Side-chain swaps in an antibody Fv against a Shewanella hanedai diguanylate cyclase

Target, diguanylate cyclase from Shewanella hanedai (possibly a single domain): MNSSKLTAIDDFKGINESFGHSGGDKALAKLADQLKKRVTTSYLARFSGAEFCSVISSKSLTENRSLLEEFKKEVSLLTLDYKDRELRFTVTVGGAEMGDKTTVKKWLTQADAAYQEALTKGGGGLVIHDS

Starting Fv, with heavy (HC) and light (LC) chains each numbered sequentially: VH: EVQLQESGPSLVKPSQTLSLTCSVTGDSVTSRSWSWIRKFPGNKLEYMGYIIKDGDTEYHPSLKSRISITRDTSKNQYYLQLNSVTTEDTATYYCASERKEVWGAGTTVTVSS VL: DIVLTQSPATLSVTPGDSVSLSCRASQSVSQYLHWYQQKSHESPRLLIKYTFELESGIPSRFSGSGSGTDFTLSINSVETEDFGMYFCQQSLRLPSTFGGGTKLEIK

Computed backbone of the complex, before any changes:
């Protein structure tokens, strides 16, 4: 079972203001590394400034949710040193399952809708669109 | 165990330079970033600046024209210099690790004629 | 500069009570909000970093919550050694700033 997800750094504008663009770039690089390392994916791309799109293989919706919750927690505990200040960040995740007849465009639209719903829960959230 | 201890004068006259030393034990002065914080009468804390592992510094903008933070690897110390002091610089001065997990005991400096 | 407003200024309690101390930021500081304890004649001690992460060696009766502009330090069942000053600090926006403090005192 494949799921697409949009993962974005919360308050990325604030991170750039406080740590500079090079600090923001380190945060993006770290997130990309965690996405590759933590989840099985056949595809990882930077979708926009602070957003990544990835594909995850999982055995069930429950396992998918559990994996992404662990991922979010792991990211929130990461510490980057930038000019000897601690750079920390959280992510908001929206996911969508790929059905038999789902186009890539529809799949990404559903993942974005889930992501937008997760933002209404105060950021740092997770929503998976399962139908 | 890392320990920090401030030393320097307790009284400085207006227009003079305040010079304080922080002695570091249990770690190298080059292994972390170190900061200076001061506490004014009335319990107001002010972050003054820090020196990072590679020796670069960052200062509070209101102090930038008169503050200097330096270090001496051979003595395992770092320093605060604050030029052109006024009575408004009367405070207890603390050295601390940049992430604030370790603080010195503090040293009270009075600026008075 | 970001102003951190702590309330109440003084909180009088009996040991065993549970309490909450407030820190409000003039602008969002995301999760970059830290809590310190300072007892009389001592230096500050870091309790909680990044809103809710308990510093090593700090008792689990301390906890933090909040985000953005509104933050809370909670002490579950205050012990006699907990009386003193509590300060919040933000480290997102330069210059880093501290709140004015809350005094926790015995009733």
């Amino acid at each position: 079972m494949n799921s697409s997800k949009l993962t974005a750094i919360d308050d990325f504008k604030g991170i750039n203001e406080s740590f500079g663009h090079s600090g923001g770039d380190k945060a993006l690089a770290k997130l990309a590394d965690q996405l590759k390392k933590r989840v099985t994916t056949s595809y990882l791309a930077r979708f926009s400034g602070a957003e990544f799109c990835s594909v995850i293989s999982s055995k069930s919706l429950t396992e998918n949710r559990s994996l992404l919750e662990e991922f979010k927690k792991e990211v929130s505990l990461l510490t980057l040193d930038y000019k000897d200040r601690e750079l920390r960040f959280t992510v908001t995740v929206g996911g969508a399952e790929m059905g038999d007849k789902t186009t890539v465009k529809k799949w990404l639209t559903q993942a974005d809708a889930a992501y937008q719903e997760a933002l209404t829960k105060g950021g740092g959230g997770l929503v998976i669109h399962d139908s | 165990e890392v320990q920090l201890q401030e030393s320097g004068p307790s009284l400085v006259k207006p227009s003079q330079t305040l010079s304080l030393t922080c002695s570091v034990t249990g770690d190298s002065v080059t292994s972390r970033s170190w900061s200076w914080i001061r506490k004014f009468p009335g319990n107001k804390l002010e972050y003054m600046g820090y020196i990072i592992k590679d020796g670069d510094t960052e200062y509070h903008p209101s102090l930038k024209s008169r503050i200097s933070i330096t270090r001496d690897t051979s003595k395992n110390q770092y320093y605060l210099q604050l030029n052109s002091v006024t009575t408004e610089d009367t405070a207890t001065y603390y050295c601390a690790s940049e992430r604030k997990e370790v603080w010195g005991a503090g040293t009270t400096v009075t600026v008075s004629s | 500069d970001i102003v951190l407003t702590q309330s109440p200024a003084t909180l009088s309690v009996t040991p065993g009570d549970s309490v909450s101390l407030s820190c409000r930021a003039s602008q969002s500081v995301s999760q970059y909000l830290h809590w310190y304890q300072q007892k009389s004649h001592e230096s500050p001690r870091l309790l909680i970093k990044y809103t809710f992460e308990l510093e090593s060696g700090i008792p689990s009766r301390f906890s933090g919550s909040g985000s953005g502009t509104d933050f809370t330090l909670s002490i579950n069942s205050v012990e006699t050694e907990d009386f003193g000053m509590y300060f919040c600090q933000q480290s997102l926006r330069l210059p880093s700033t501290f709140g004015g403090g809350t005094k926790l005192e015995i009733k």

All structures and binding outcomes here were computed, not measured.

Once HC S to E at position 33, LC S to T at position 91 and LC L to P at position 94 were introduced, the predicted interaction weakened. In the starting design, the initial reference, HC S33 hydrogen-bonded to target D84, while LC S91 bonded through its backbone to target R85 and LC L94 lay against it. The mutant could not be placed reliably. Glutamate beside D84 may have been repelled, but the swaps were not separated.

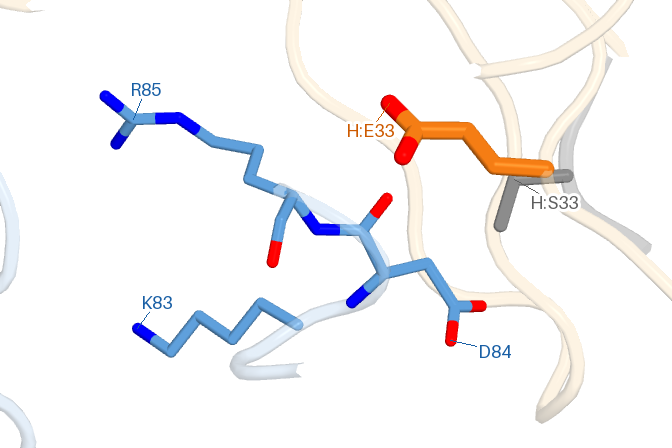
HC S to E at position 33, overlaid on the earlier pose near target K83, D84 and R85, with the old side chain gray, the new one orange and target residues blue. Throughout, dashed lines are the polar contacts of just the one model drawn; the discussion ignores those that don't recur across predictions.

For HC Y to P at position 50, HC I to N at position 52 and LC Y to S at position 50, predicted binding was sharply down. HC Y50 and I52 had rested on target R85 and K83, respectively. LC Y50 had covered target E86 and R88 and hydrogen-bonded to E86. No dependable pose emerged, perhaps because so much packing surface went at once.

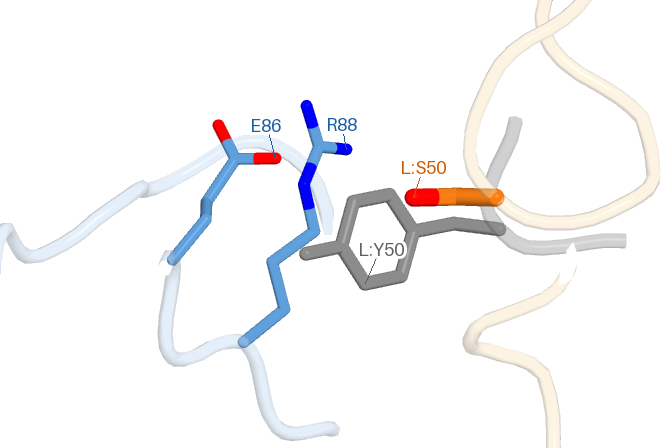
LC Y to S at position 50, with target E86 and R88.

The next mutant carried HC I to V at position 52 and LC Y to W at position 32; its modelled binding was greatly diminished. LC Y32, in CDR-L1, had lain against target F19 and R88 and hydrogen-bonded to the R88 backbone. Tryptophan is bulkier and lacks the hydroxyl, so it may have fitted poorly. The pose was uncertain, however, and shortening HC I52 could have contributed.

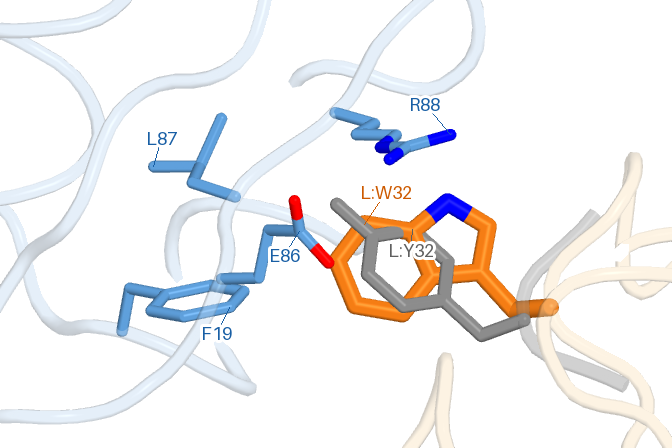
LC Y to W at position 32, with target F19, E86, L87 and R88.

With LC L to F at position 92, predicted affinity rose. This CDR-L3 residue kept its backbone hydrogen bonds to target S18 and R85 and its packing against S18, and the ring now reached target G14 too. Glycine leaves an exposed patch on a helix, which a flat ring probably covered better than leucine. This mutant became the reference.

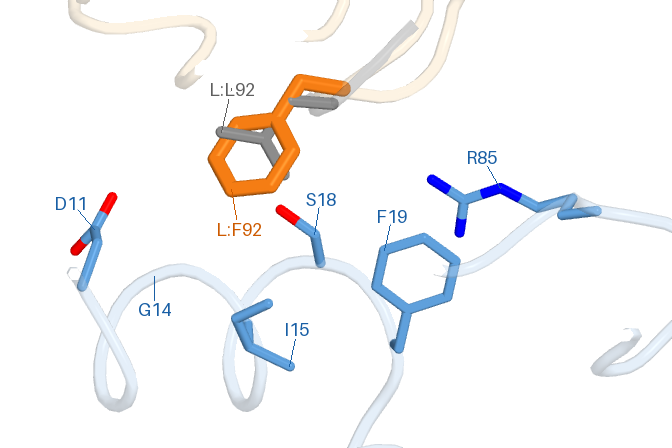
LC L to F at position 92, with target D11, G14, I15, S18, F19 and R85.

With HC R to Y at position 99 and LC E to D at position 53, the predicted grip was far looser than before. HC R99 had formed a salt bridge with target E86, and LC E53 with target R88. Tyrosine has no charge and aspartate has less reach, so both pairings may have suffered, though the model gave no trustworthy pose to check.

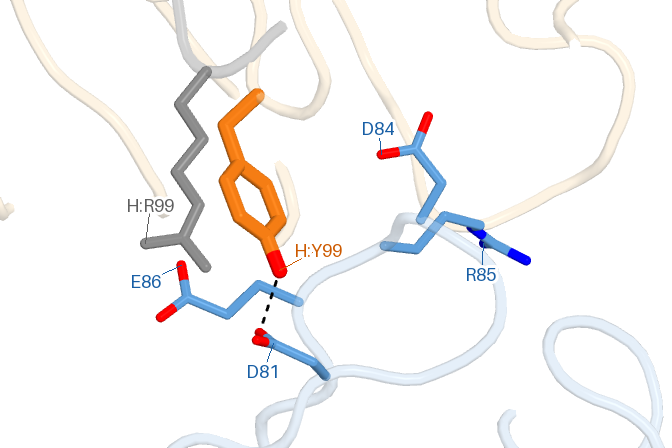
HC R to Y at position 99, with target D81, D84, R85 and E86.

As for LC F to G at position 92, the Fv was predicted to bind much worse, and its placement became uncertain. Glycine could in principle still make the backbone bonds, but offered nothing to cover target G14 and S18 and probably loosened the loop. The order of phenylalanine, then leucine, then glycine suggested that hydrophobic bulk mattered here.

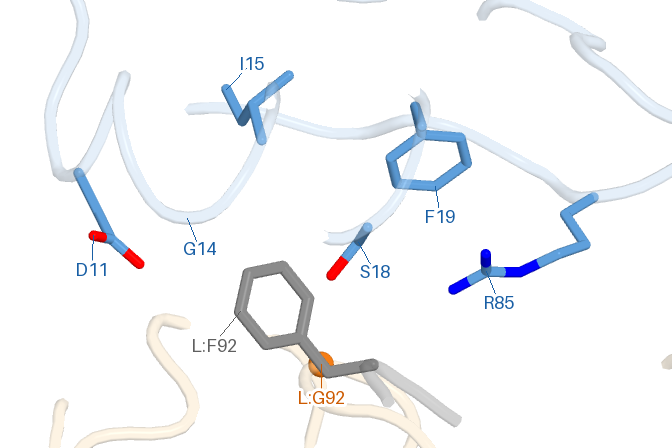
LC F to G at position 92, with target D11, G14, I15, S18, F19 and R85.

Once HC Y to F at position 50 and LC Y to R at position 50 were introduced, the modelled interaction weakened greatly, leaving no clear pose. HC Y50 had only grazed target K83 and R85, whereas LC Y50 had hydrogen-bonded to target E86 and lain across E86 and R88. The LC swap was the likelier cause, since it removed that ring and put a positive charge near R88, but it was not tested alone.

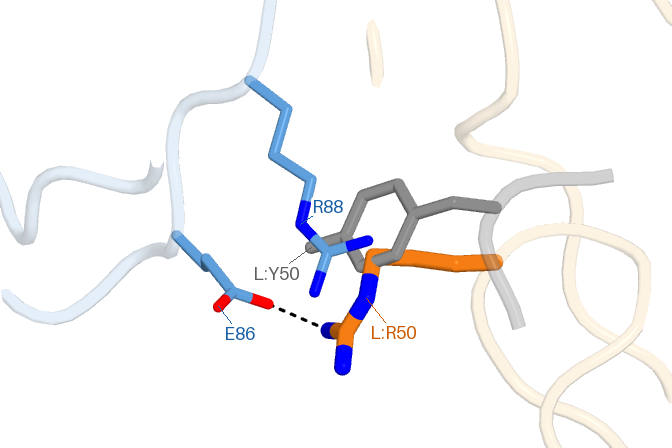
LC Y to R at position 50, with target E86 and R88.

The call for LC Y to I at position 50 with LC S to N at position 91 was that predicted binding went down. LC I50 still touched target R88 but no longer met E86. LC N91 kept the backbone bond to target R85 and added packing there. Across the interface, HC S33 and K53 lost hydrogen bonds to target D84, HC Y50 and E98 settled against it, and E98 came near the like-charged target D81. The new packing apparently did not make up for these changes.

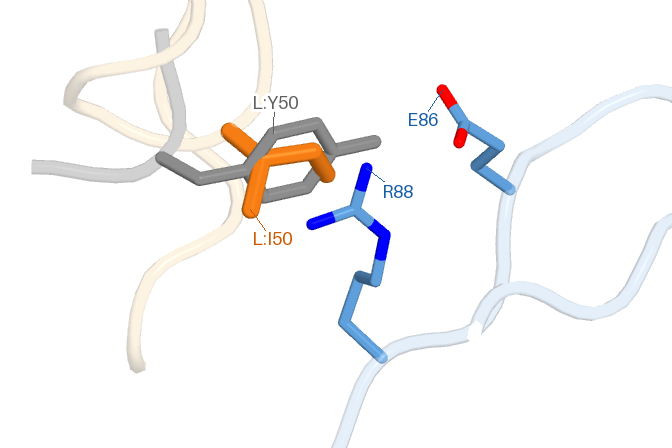
LC Y to I at position 50, with target E86 and R88.

Another mutant combined HC I to A at position 52, LC S to R at position 28 and LC R to Y at position 93; predicted binding was enhanced. LC S28 had scarcely reached target D11, whereas arginine formed a salt bridge with it. LC Y93 gave up arginine's salt bridge to target E17 and lay against G14, while LC F92 traded packing on target S18 for D11. HC A52 dropped isoleucine's contact with target D84, and HC S33 lost its hydrogen bond there. The gain probably came from the D11 and G14 side, though this mutant could not assign it to one swap. All three went into the reference.

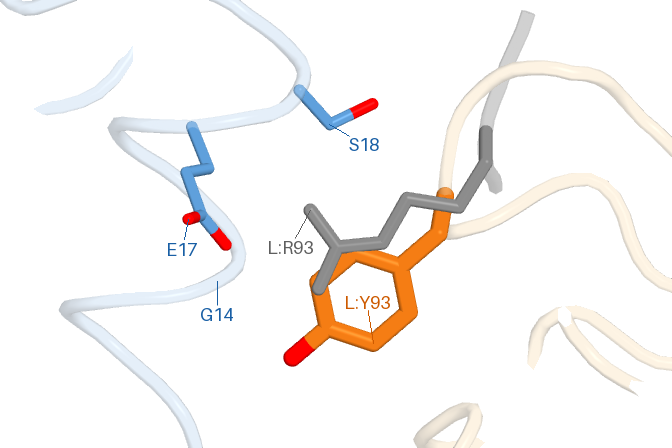
LC R to Y at position 93, with target G14, E17 and S18.

With HC K to E at position 53, LC F to P at position 92 and LC Y to V at position 93, predicted affinity fell steeply and no convincing pose remained. HC K53 had rested on target D84, where glutamate would face a like charge. The two LC rings had together covered target D11, G14 and I15, and proline also lacks a backbone NH for hydrogen bonding. Any of these could have hurt.

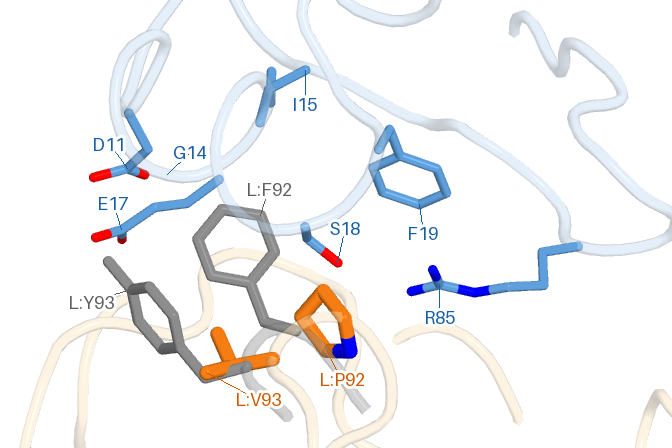
LC F to P at position 92 and LC Y to V at position 93, overlaid on the earlier pose near target D11, G14, I15, E17, S18, F19 and R85.

With HC R to V at position 99, the predicted grip was about as tight as before. The CDR-H3 salt bridge to target E86 disappeared, and valine made no lasting contact. The bridge thus seemed dispensable, as charge pairs can be when they barely repay the cost of shedding water. The reference kept arginine.

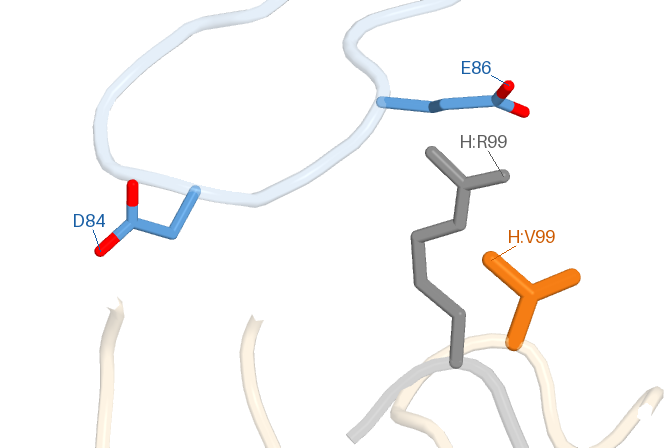
HC R to V at position 99, with target D84 and E86.

As for LC Y to Q at position 50, the Fv was expected to bind worse. Tyrosine in this CDR-L2 position had spanned target E86 and R88, while glutamine met only R88, as isoleucine had. A broad ring seemed to bridge these neighboring strand side chains better than either a polar or an aliphatic replacement.

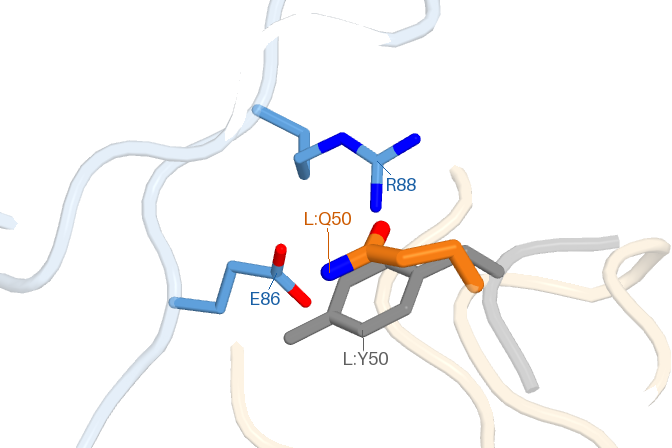
LC Y to Q at position 50, with target E86 and R88.

Once LC R to S at position 28 restored the original residue, the predicted interaction weakened. Serine hydrogen-bonded to target D11 but could not replace the salt bridge. This isolated a contribution from LC R28, probably owed to its charge and reach.

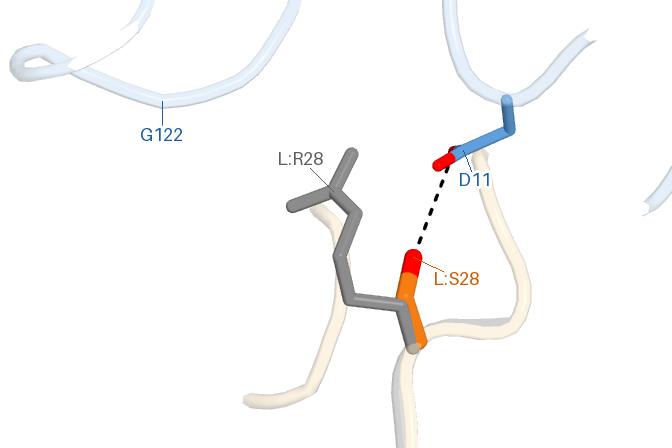
LC R to S at position 28, with target D11 and G122.

For HC R to V at position 99 together with HC E to M at position 101, predicted binding was up. HC V99 lost the bridge to target E86 but now rested on D84, and LC F92 regained its backbone bond to target R85. Since valine alone had been neutral, the swap at 101 made the difference, at least alongside V99. Neither glutamate nor methionine there touched the target steadily, so direct contacts did not explain it. Removing a negative charge near an acidic patch, or reshaping CDR-H3, might have helped. Both swaps joined the reference.

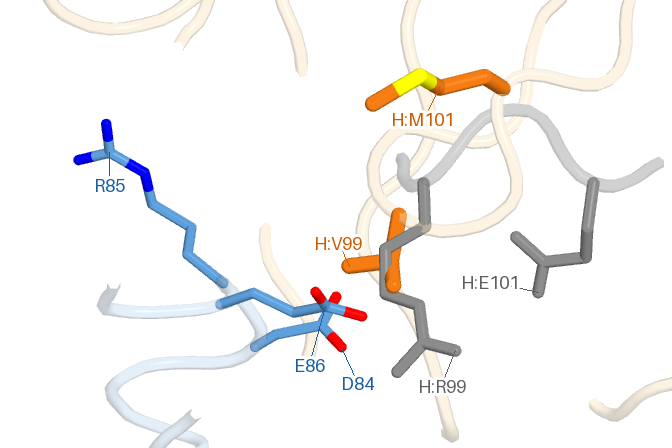
HC R to V at position 99 and HC E to M at position 101, with target D84, R85 and E86.

The mutant with LC Y to D at position 32 showed diminished binding in the prediction. Tyrosine had packed against target F19 and R88 and hydrogen-bonded to the backbone of E86 and R88. Aspartate merely brushed E86, being probably too short and poorly suited to an acidic neighbor. The reference stood.

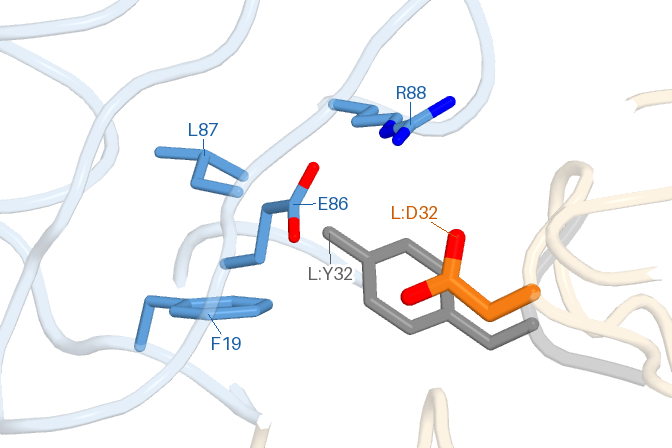
LC Y to D at position 32, with target F19, E86, L87 and R88.

The best design overall carried HC A52, V99 and M101 with LC R28, F92 and Y93. It was predicted to bind far better than the start, with moderate confidence in its interface, where LC Y93 now hydrogen-bonded to target E17.

Final sequence: VH: EVQLQESGPSLVKPSQTLSLTCSVTGDSVTSRSWSWIRKFPGNKLEYMGYIAKDGDTEYHPSLKSRISITRDTSKNQYYLQLNSVTTEDTATYYCASEVKMVWGAGTTVTVSS VL: DIVLTQSPATLSVTPGDSVSLSCRASQRVSQYLHWYQQKSHESPRLLIKYTFELESGIPSRFSGSGSGTDFTLSINSVETEDFGMYFCQQSFYLPSTFGGGTKLEIK

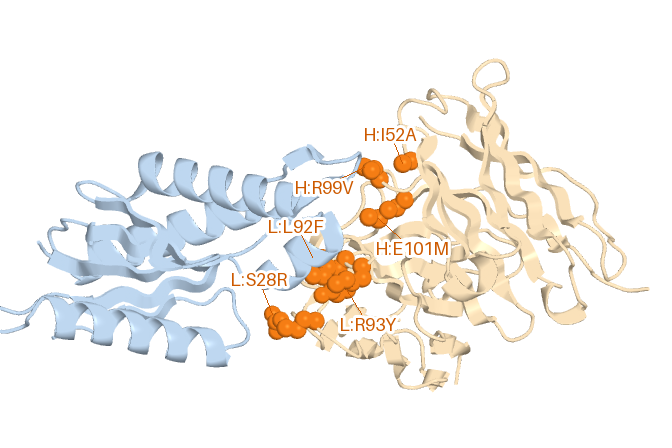
The final complex, with the target pale blue, the binder pale orange and side chains that differ from the start as orange spheres.

The predictions favored an interface carried mainly by the LC: tyrosine at 32 against target F19 and the strand backbone, tyrosine at 50 across target E86 and R88, phenylalanine at 92 over target G14 and I15, and arginine at 28 for target D11. LC S91, L94 and E53 held target R85 and R88, and LC Y93 met the helix, though none was tested alone. On the HC, S33, K53 and V99 surrounded target D84, and methionine was preferred to glutamate at 101 when paired with V99; the salt bridge to target E86 was optional. The predictions argued against smaller, non-aromatic residues at LC 32, 50 and 92, against losing the positive charge at LC 28 and, more tentatively, against acidic side chains beside target D84.